The binder covered a largely helical surface of aralkylamine N-acetyltransferase from Odonata, where a patch of leucine, valine, alanine and methionine side chains lay among charged and polar neighbors. Binding was never measured; every structure and outcome described here was computed.

Target sequence: MASLHLGAIHQEQWFGKKQTNFSNAAEYEILPIALGDAERVLDFLRRFFFRDEPLNYAIGLTTDGRSSMHLEAHCLVTLSHGLSLMAVEGGPTGRIIGVSLNAEGKPGDADTLAVEADRCPDPKFRRILRILETVERNSDVLEKYNADRQLELRIISVDDSCRGRGVASKLLKQTIELGRRRGFPVFRVDCTSAFSAKAMERAGLPCVYSLSYEDYAKQEAERYPEEAQPPLIPSSPHTHVKCYAVKL

Starting minibinder, 65 residues: MSFYELFFEIVSQSEAMRELARLMFKRFIKHQKEEGKDYDFNDPDQLKEVLEEFVKFFLSVVPPQ

A model of the two together, with the target as the first chain:
């Protein structure tokens, strides 16, 4: 049920309200994603997220240019929650320039991820599921906030050509507002990228959990000695997965 | 309970879950073709095999309660 988290957004997509894109910011809108939009959203993610996300890149999940069936299935599960948003130009069927894949998280999701990993036949995706399980289990956000569910921003991605138009910031703000409207007690996002982590800090979200990739690699080698090679350590500047959360 | 019973319990929950299953099946079939498994749905044994493999895949991603 859990999916991959923030990681693929380049620093300019997060920090840039570039002055050169002033007029373009006024020409897009944030719309809900329906399952009828799924093919368009997956096409977007294949171009702007799946290859470059730090964990996916480090483990070579999509090195042959093909998307992972398991990764795409998890995106579809996330979309099925009916909580995901897209930024579009030219109306509901227009060009997608950004997406925020959001879902409900519940108690027991770490155990669900562990079972899913044990049953996953793809050794690369299995290792991704295991770090997600570790982050979910050890961050303990639901208990920290005394909450029975959380709104999770699992994937945020913006078209490279649309940098500096405030798309990621607007998707984040609209996701938090959606969480409030739907009565979620807490919002969370796990950042695998130094860039997305910095963006969450600049947005004023507190970091409630941090795991260095170096420490995780040691844990993985102890738990799964036959499967943990090479160590799952993304390249510079990505050093930690960080969980940000806020009461809604 | 069998894999089929668990699958039907999940897809009976809503139209969204049924649509999710349809989308995942389409992805599953495309992936199987890329791996050299081009199932003949007119062959009852191949149809049974693809449905069993799909249900196992679906439940690995959307586990039962």
């Amino acid at each position: 049920m859990a999916s991959l988290h923030l990681g693929a957004i380049h620093q300019e997509q997060w920090f840039g309200k570039k002055q050169t894109n002033f007029s373009n910011a006024a020409e897009y809108e944030i719309l809900p994603i329906a399952l009828g939009d799924a093919e368009r959203v997956l096409d977007f993610l294949r171009r702007f997220f799946f290859r470059d996300e730090p964990l996916n890149y480090a483990i070579g999940l999509t090195t042959d240019g093909r998307s992972s069936m398991h990764l795409e299935a998890h995106c579809l599960v996330t979309l099925s929650h009916g909580l995901s948003l897209m930024a579009v130009e030219g109306g509901p069927t227009g060009r997608i320039i950004g997406v925020s894949l959001n879902a409900e998280g519940k108690p027991g999701d770490a155990d669900t991820l562990a079972v899913e990993a044990d049953r996953c036949p793809d050794p690369k995706f299995r290792r991704i599921l295991r770090i997600l399980e570790t982050v979910e289990r050890n961050s303990d956000v639901l208990e920290k906030y005394n909450a029975d569910r959380q709104l999770e921003l699992r994937i945020i991605s913006v078209d490279d050509s649309c940098r500096g138009r405030g798309v990621a910031s607007k998707l984040l703000k609209q996701t938090i507002e959606l969480g409030r409207r739907r009565g979620f007690p807490v919002f969370r996002v796990d950042c695998t990228s130094a860039f997305s982590a910095k963006a969450m800090e600049r947005a004023g979200l507190p970091c409630v959990y941090s795991l260095s990739y170096e420490d995780y690699a040691k844990q993985e080698a102890e738990r799964y000695p036959e499967e943990a090679q090479p160590p799952l350590i993304p390249s510079s500047p990505h050093t930690h997965v960080k969980c940000y959360a806020v009461k809604l | 309970m069998s894999f089929y019973e668990l699958f039907f319990e999940i897809v009976s929950q809503s139209e969204a879950m049924r649509e999710l299953a349809r989308l995942m099946f389409k992805r599953f079939i495309k992936h199987q073709k890329e791996e050299g498994k081009d199932y003949d749905f007119n062959d009852p044994d191949q149809l049974k095999e693809v449905l069993e493999e799909f249900v196992k895949f679906f439940l690995s991603v959307v586990p039962p309660q």

At the outset, the binder's second helix laid L20 and L23 against a nonpolar stretch of the target that included L35, L76 and V77. Farther along that helix, R27 paired with target E39 and E72, and E34 and E35 with target R66. From the third helix, F57 and V61 covered target M69, H70, A73 and H74. Each step introduced one or two mutations into the best design so far, called the reference.

The L23V variant showed improved predicted binding to the target. In the second helix, leucine had touched target L35 and L76, whereas the shorter valine kept only L76. Binder M24 now settled against target A73 and L76, and binder R27 reached target M69 as binder F28 left it. The smaller side chain may have let the helix seat more closely. This variant became the reference.

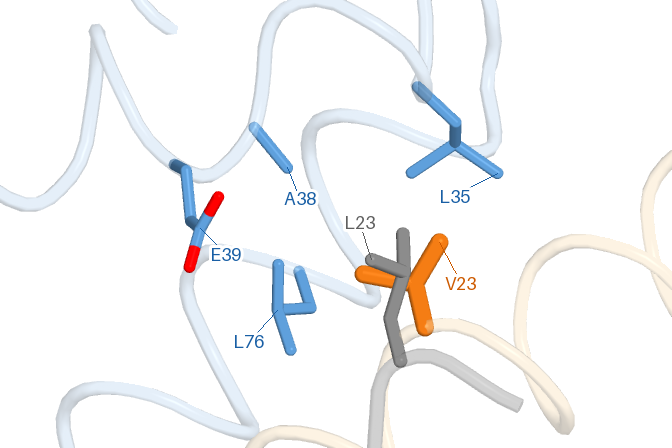
L23V, with the old side chain in gray, the new one in orange, and target L35, A38, E39 and L76 in blue. These views use one predicted model apiece and draw its polar contacts as dashes; some don't hold up in repeat predictions, and the text doesn't count them.

Predicted binding after F57E was far worse than that of the reference. The phenylalanine in the third helix had spanned target M69, H70 and A73. Glutamate retained only M69, and binder M24 also lost target A73. A carboxylate is costly to remove from water, and it was probably a poor cover for this mostly nonpolar patch. The mutation was discarded.

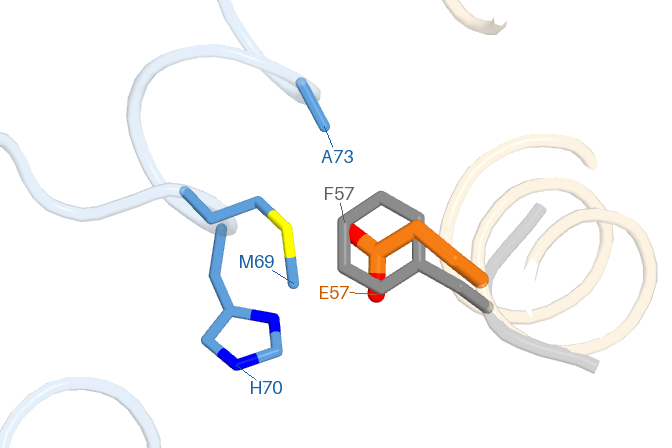
F57E beside target M69, H70 and A73.

Following V23Y, the target was expected to be bound far less well than by the reference. Tyrosine touched target L35 in place of L76, and two contacts that had arrived with valine disappeared: binder M24 with target A73, and binder R27 with target M69. The order of valine, then leucine, then tyrosine suggested that bulk at this position held the helix away from the surface. Valine stayed.

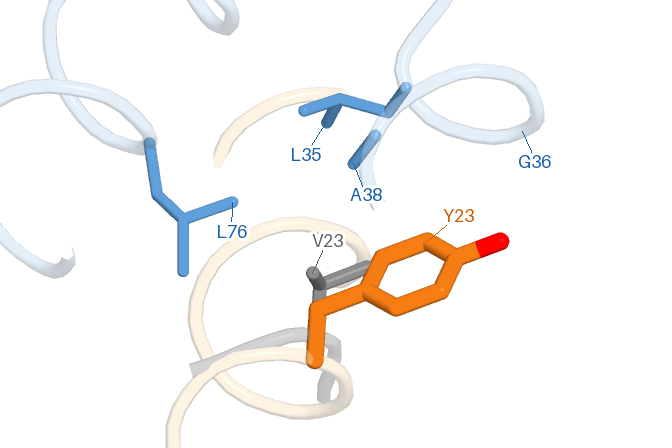
V23Y beside target L35, G36, A38 and L76.

L20F and R27K in the binder's second helix, when compared with the reference, produced much looser predicted binding. L20 had rested on target L76, V77 and S80, while R27 had lain against target M69 and formed a salt bridge with E72. The variant could not be placed reliably on the target, so its contacts were unknown. An oversized ring or the loss of arginine's broad guanidinium group could each have mattered, but their effects were not separated. Neither was kept.

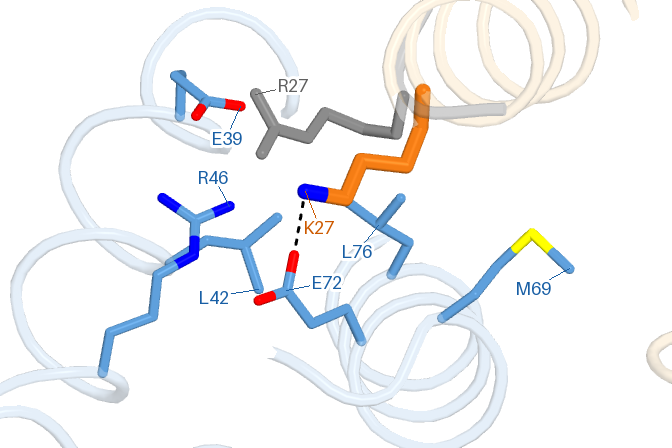
R27K with target E39, L42, R46, M69, E72 and L76.

As long as F57L and S60L were included, the binder was predicted to outbind the reference. Both lay in the third helix. Leucine at 57 preserved the contacts with target M69, H70 and A73, so an aromatic ring appeared unnecessary there. Serine at 60 had only grazed target E116 and R119, whereas leucine lay against both and reached C120, plausibly using the nonpolar stems of the two charged side chains. Binder F28 also regained target M69, and binder V61 added target V77. Neither mutation could be credited alone, and both passed into the new reference.

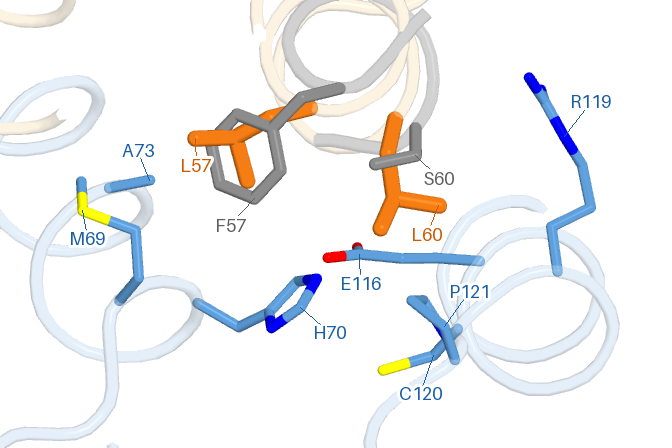
F57L and S60L with target M69, H70, A73, E116, R119, C120 and P121.

E5D and E35H were evaluated together for their effect on binding, and the prediction was neutral. Position 5, in the first helix, had no lasting contact with the target as either acid. In the second helix, histidine at 35 replaced the salt bridge to target R66 with simple packing against it, which suggested that the charge pair was worth little. The reference was retained.

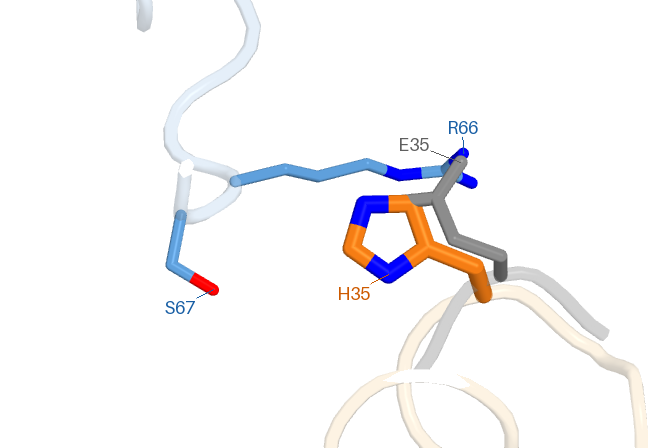
E35H near target R66 and S67.

The variant combining E35H with E52G showed essentially unchanged binding in the model. Histidine again leaned on target R66 in place of the salt bridge, and position 52 in the third helix engaged the target neither before nor after. Glycine often destabilizes a helix, but no net cost emerged from this pair, which was not adopted.

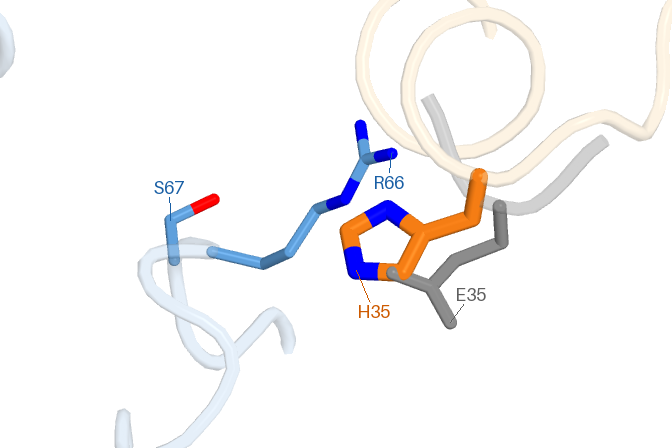
E35H, from the pair with E52G, beside target R66 and S67.

Modelled binding after E35P was worse than that of the reference. The salt bridge to target R66 gave way to a backbone hydrogen bond. Binder R27 lost its hydrogen bond to target S67 and paired with target E39 and D43, while binder E34 paired with target R46. Proline lacks the amide hydrogen needed within a helix, so it may have distorted this segment at a cost the new salt bridges did not repay. It was rejected.

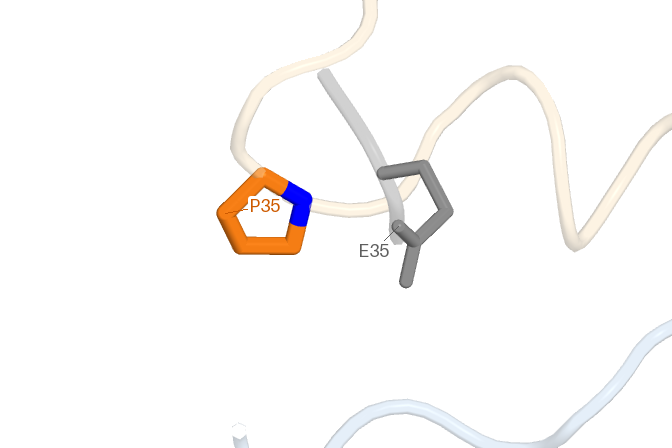
E35P, with the old binder superimposed on the new pose and no target residue near enough to draw.

Following F7T and E35H, the target was predicted to be bound less well than by the reference, and the pair was dropped. Histidine again traded the salt bridge for packing on target R66, and neither residue at position 7 held a contact with the target, so the contacts did not explain the loss. Since E35H had been tolerated in other pairs, one possibility was that F7, in the first helix, supported the binder's own fold.

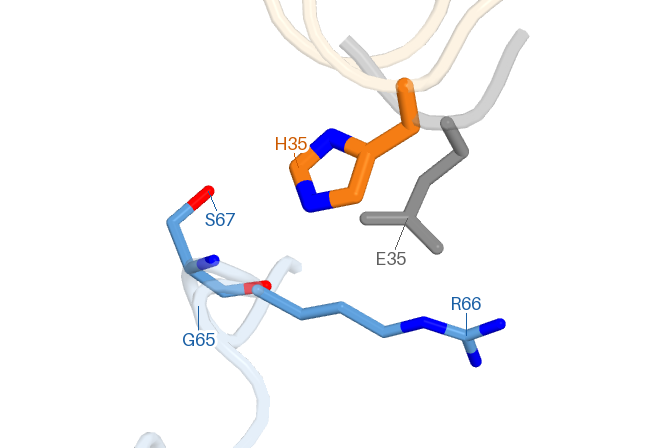
E35H near target G65, R66 and S67.

E5D and Q32A, when compared with the reference, produced equivalent computed binding. These positions, in the binder's first and second helices, made no persistent contact with the target before or after mutation, which fitted the lack of effect. The reference stood.

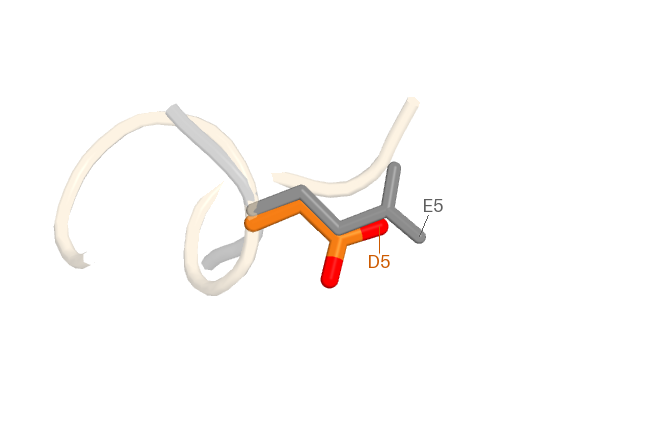
E5D, with no target residue close enough to be shown.

With F3L and H31N included, the binder was expected to track the reference closely. Position 3 in the first helix remained out of steady contact. In the second helix, H31 had hydrogen bonded to target S67 and touched M69; asparagine kept M69 and bonded to target E72 instead. Binder R27 moved from target S67 and M69 to E39, D43 and L76, and binder K30 lost target E39. One polar network had apparently replaced another of similar value, and the pair was not carried forward.

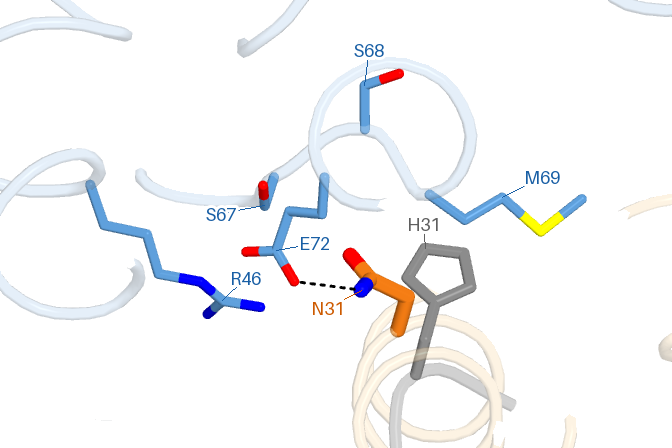
H31N among target R46, S67, S68, M69 and E72.

K30I and E35D, both in the second helix, were assessed in one step, and their predicted effect was neutral. Isoleucine gave up the lysine's salt bridge to target E39, while aspartate preserved the one to target R66. Binder R27 took up target E39 at the expense of S67 and M69, binder H31 gained target E72, and binder L57 lost target H70. These exchanges seemed to balance, and the reference was unchanged.

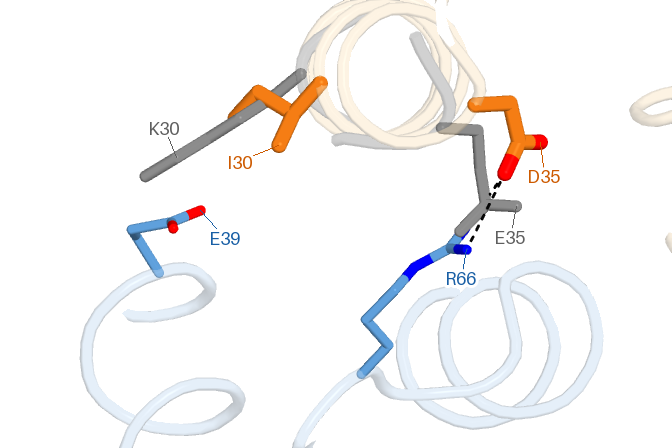
E35D and K30I with target E39 and R66.

The K48R variant showed about the same predicted binding as the reference. One positive side chain replaced another at a third-helix position where neither held on to the target, and the mutation was not retained.

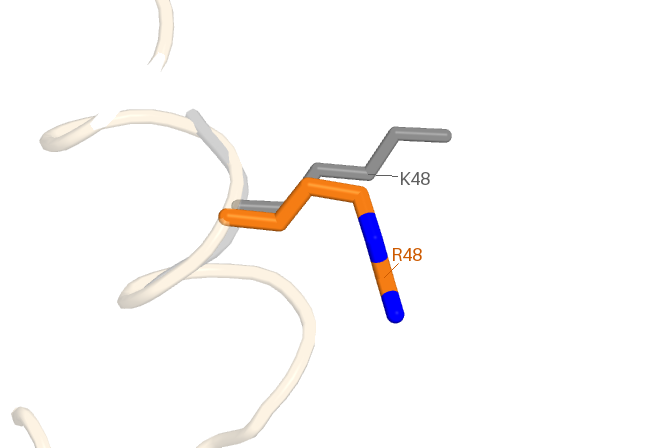
K48R, with no target residue within drawing distance.

Computed binding after M24L was on par with that of the reference. Leucine covered target A73 and L76 from the second helix, as methionine had. Binder R27 gained target L76, but binder L57 slipped from target H70 and A73. Either nonpolar side chain seemed adequate at this site, and methionine remained.

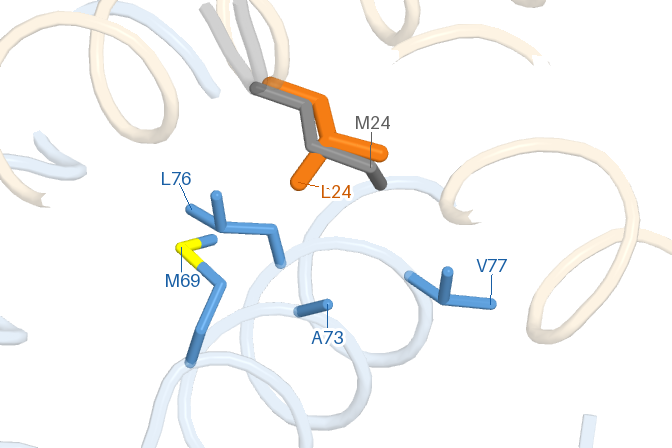
M24L beside target M69, A73, L76 and V77.

Following E35H alone, the target was expected to be bound about as well as by the reference. The salt bridge to target R66 vanished, and this time histidine formed no stable contact in its place. The bridge thus appeared dispensable, as charge pairs exposed to water often are. This result also pointed to F7T as the source of the earlier paired loss, and to the backbone as the trouble with proline. Glutamate was left in place.

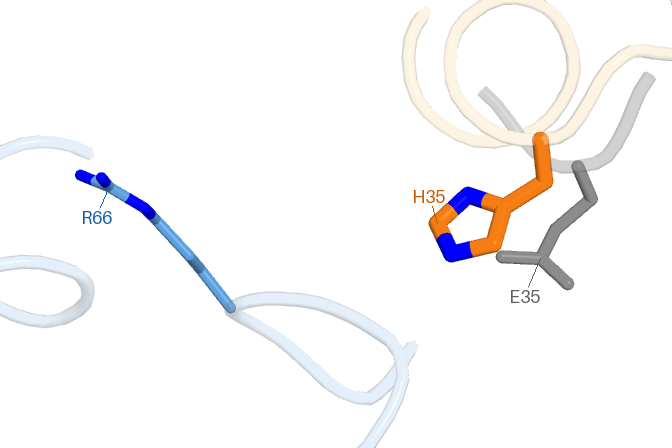
E35H with target R66.

K30V, when compared with the reference, produced equivalent modelled binding. Valine in the second helix lost the salt bridge to target E39 and found no other partner. In agreement with the step containing K30I, this charge pair seemed to contribute little. The mutation was not taken up.

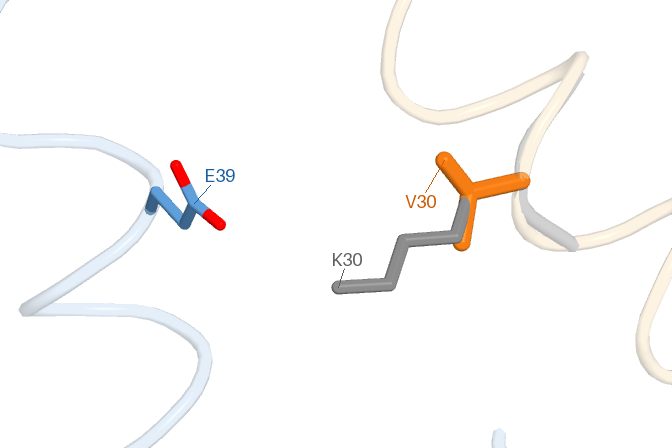
K30V with target E39.

With H31N and P63H in place, the binder was predicted to stay level with the reference. Asparagine again exchanged the hydrogen bond to target S67 for one to E72 while keeping M69. Binder R27 shifted from target S67 and M69 to E39 and D43, and binder K30 left target E39 for a position near the like-charged target R46. The loop residue P63 had only brushed target T112, and histidine made no lasting contact, so there was probably little to lose there. Neither mutation was kept.

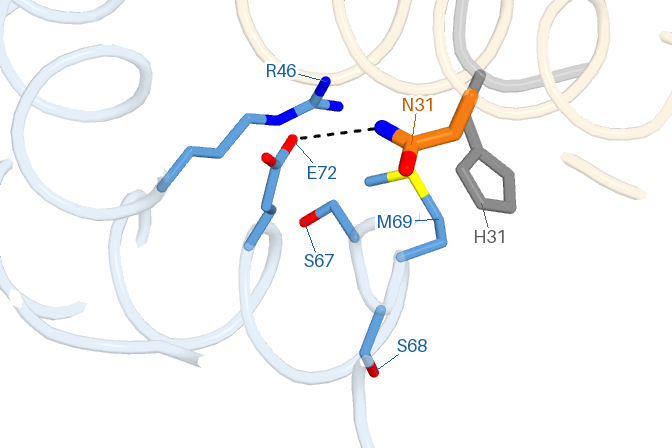
H31N, from the pair with P63H, among target R46, S67, S68, M69 and E72.

The best design overall carried L23V, F57L and S60L. It was predicted to bind far better than the starting design, and its interface was modelled with confidence.

Final sequence: MSFYELFFEIVSQSEAMRELARVMFKRFIKHQKEEGKDYDFNDPDQLKEVLEEFVKLFLLVVPPQ

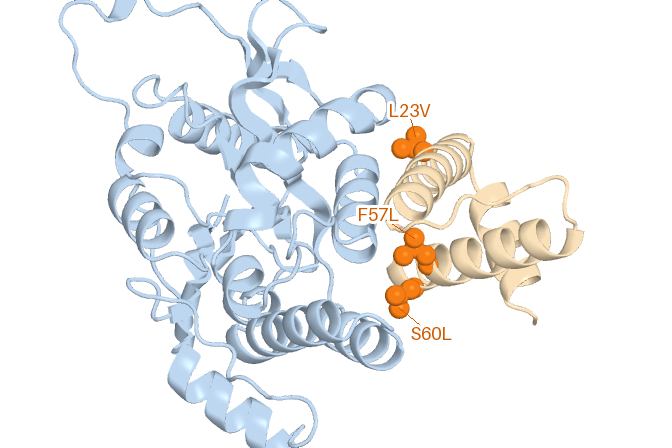
The final complex, with the target in pale blue, the binder in pale orange, and side chains that differ from the start as orange spheres.

The predictions favored a binder that covered the target's nonpolar patch with moderately sized hydrophobic side chains. On the second helix, L20, V23 and M24 together covered target L35, A73, L76 and V77, with the small valine preferred at 23 and either methionine or leucine acceptable at 24. On the third, L57 and V61 covered the surface from target M69 to V77, and L60, favored together with L57, extended the interface to target E116, R119 and C120. Binder R27 paired with target E72 in both the starting and final designs, although its worth was never tested alone.

The polar positions 30, 31 and 35 of the binder were more forgiving, and the salt bridges from 30 and 35 could each be lost without evident cost. The predictions argued against a bulky ring at 23, a negative charge at 57, proline at 35 and the combination of L20F with R27K, and probably also against a small polar replacement for F7, even though that residue had no steady contact with the target.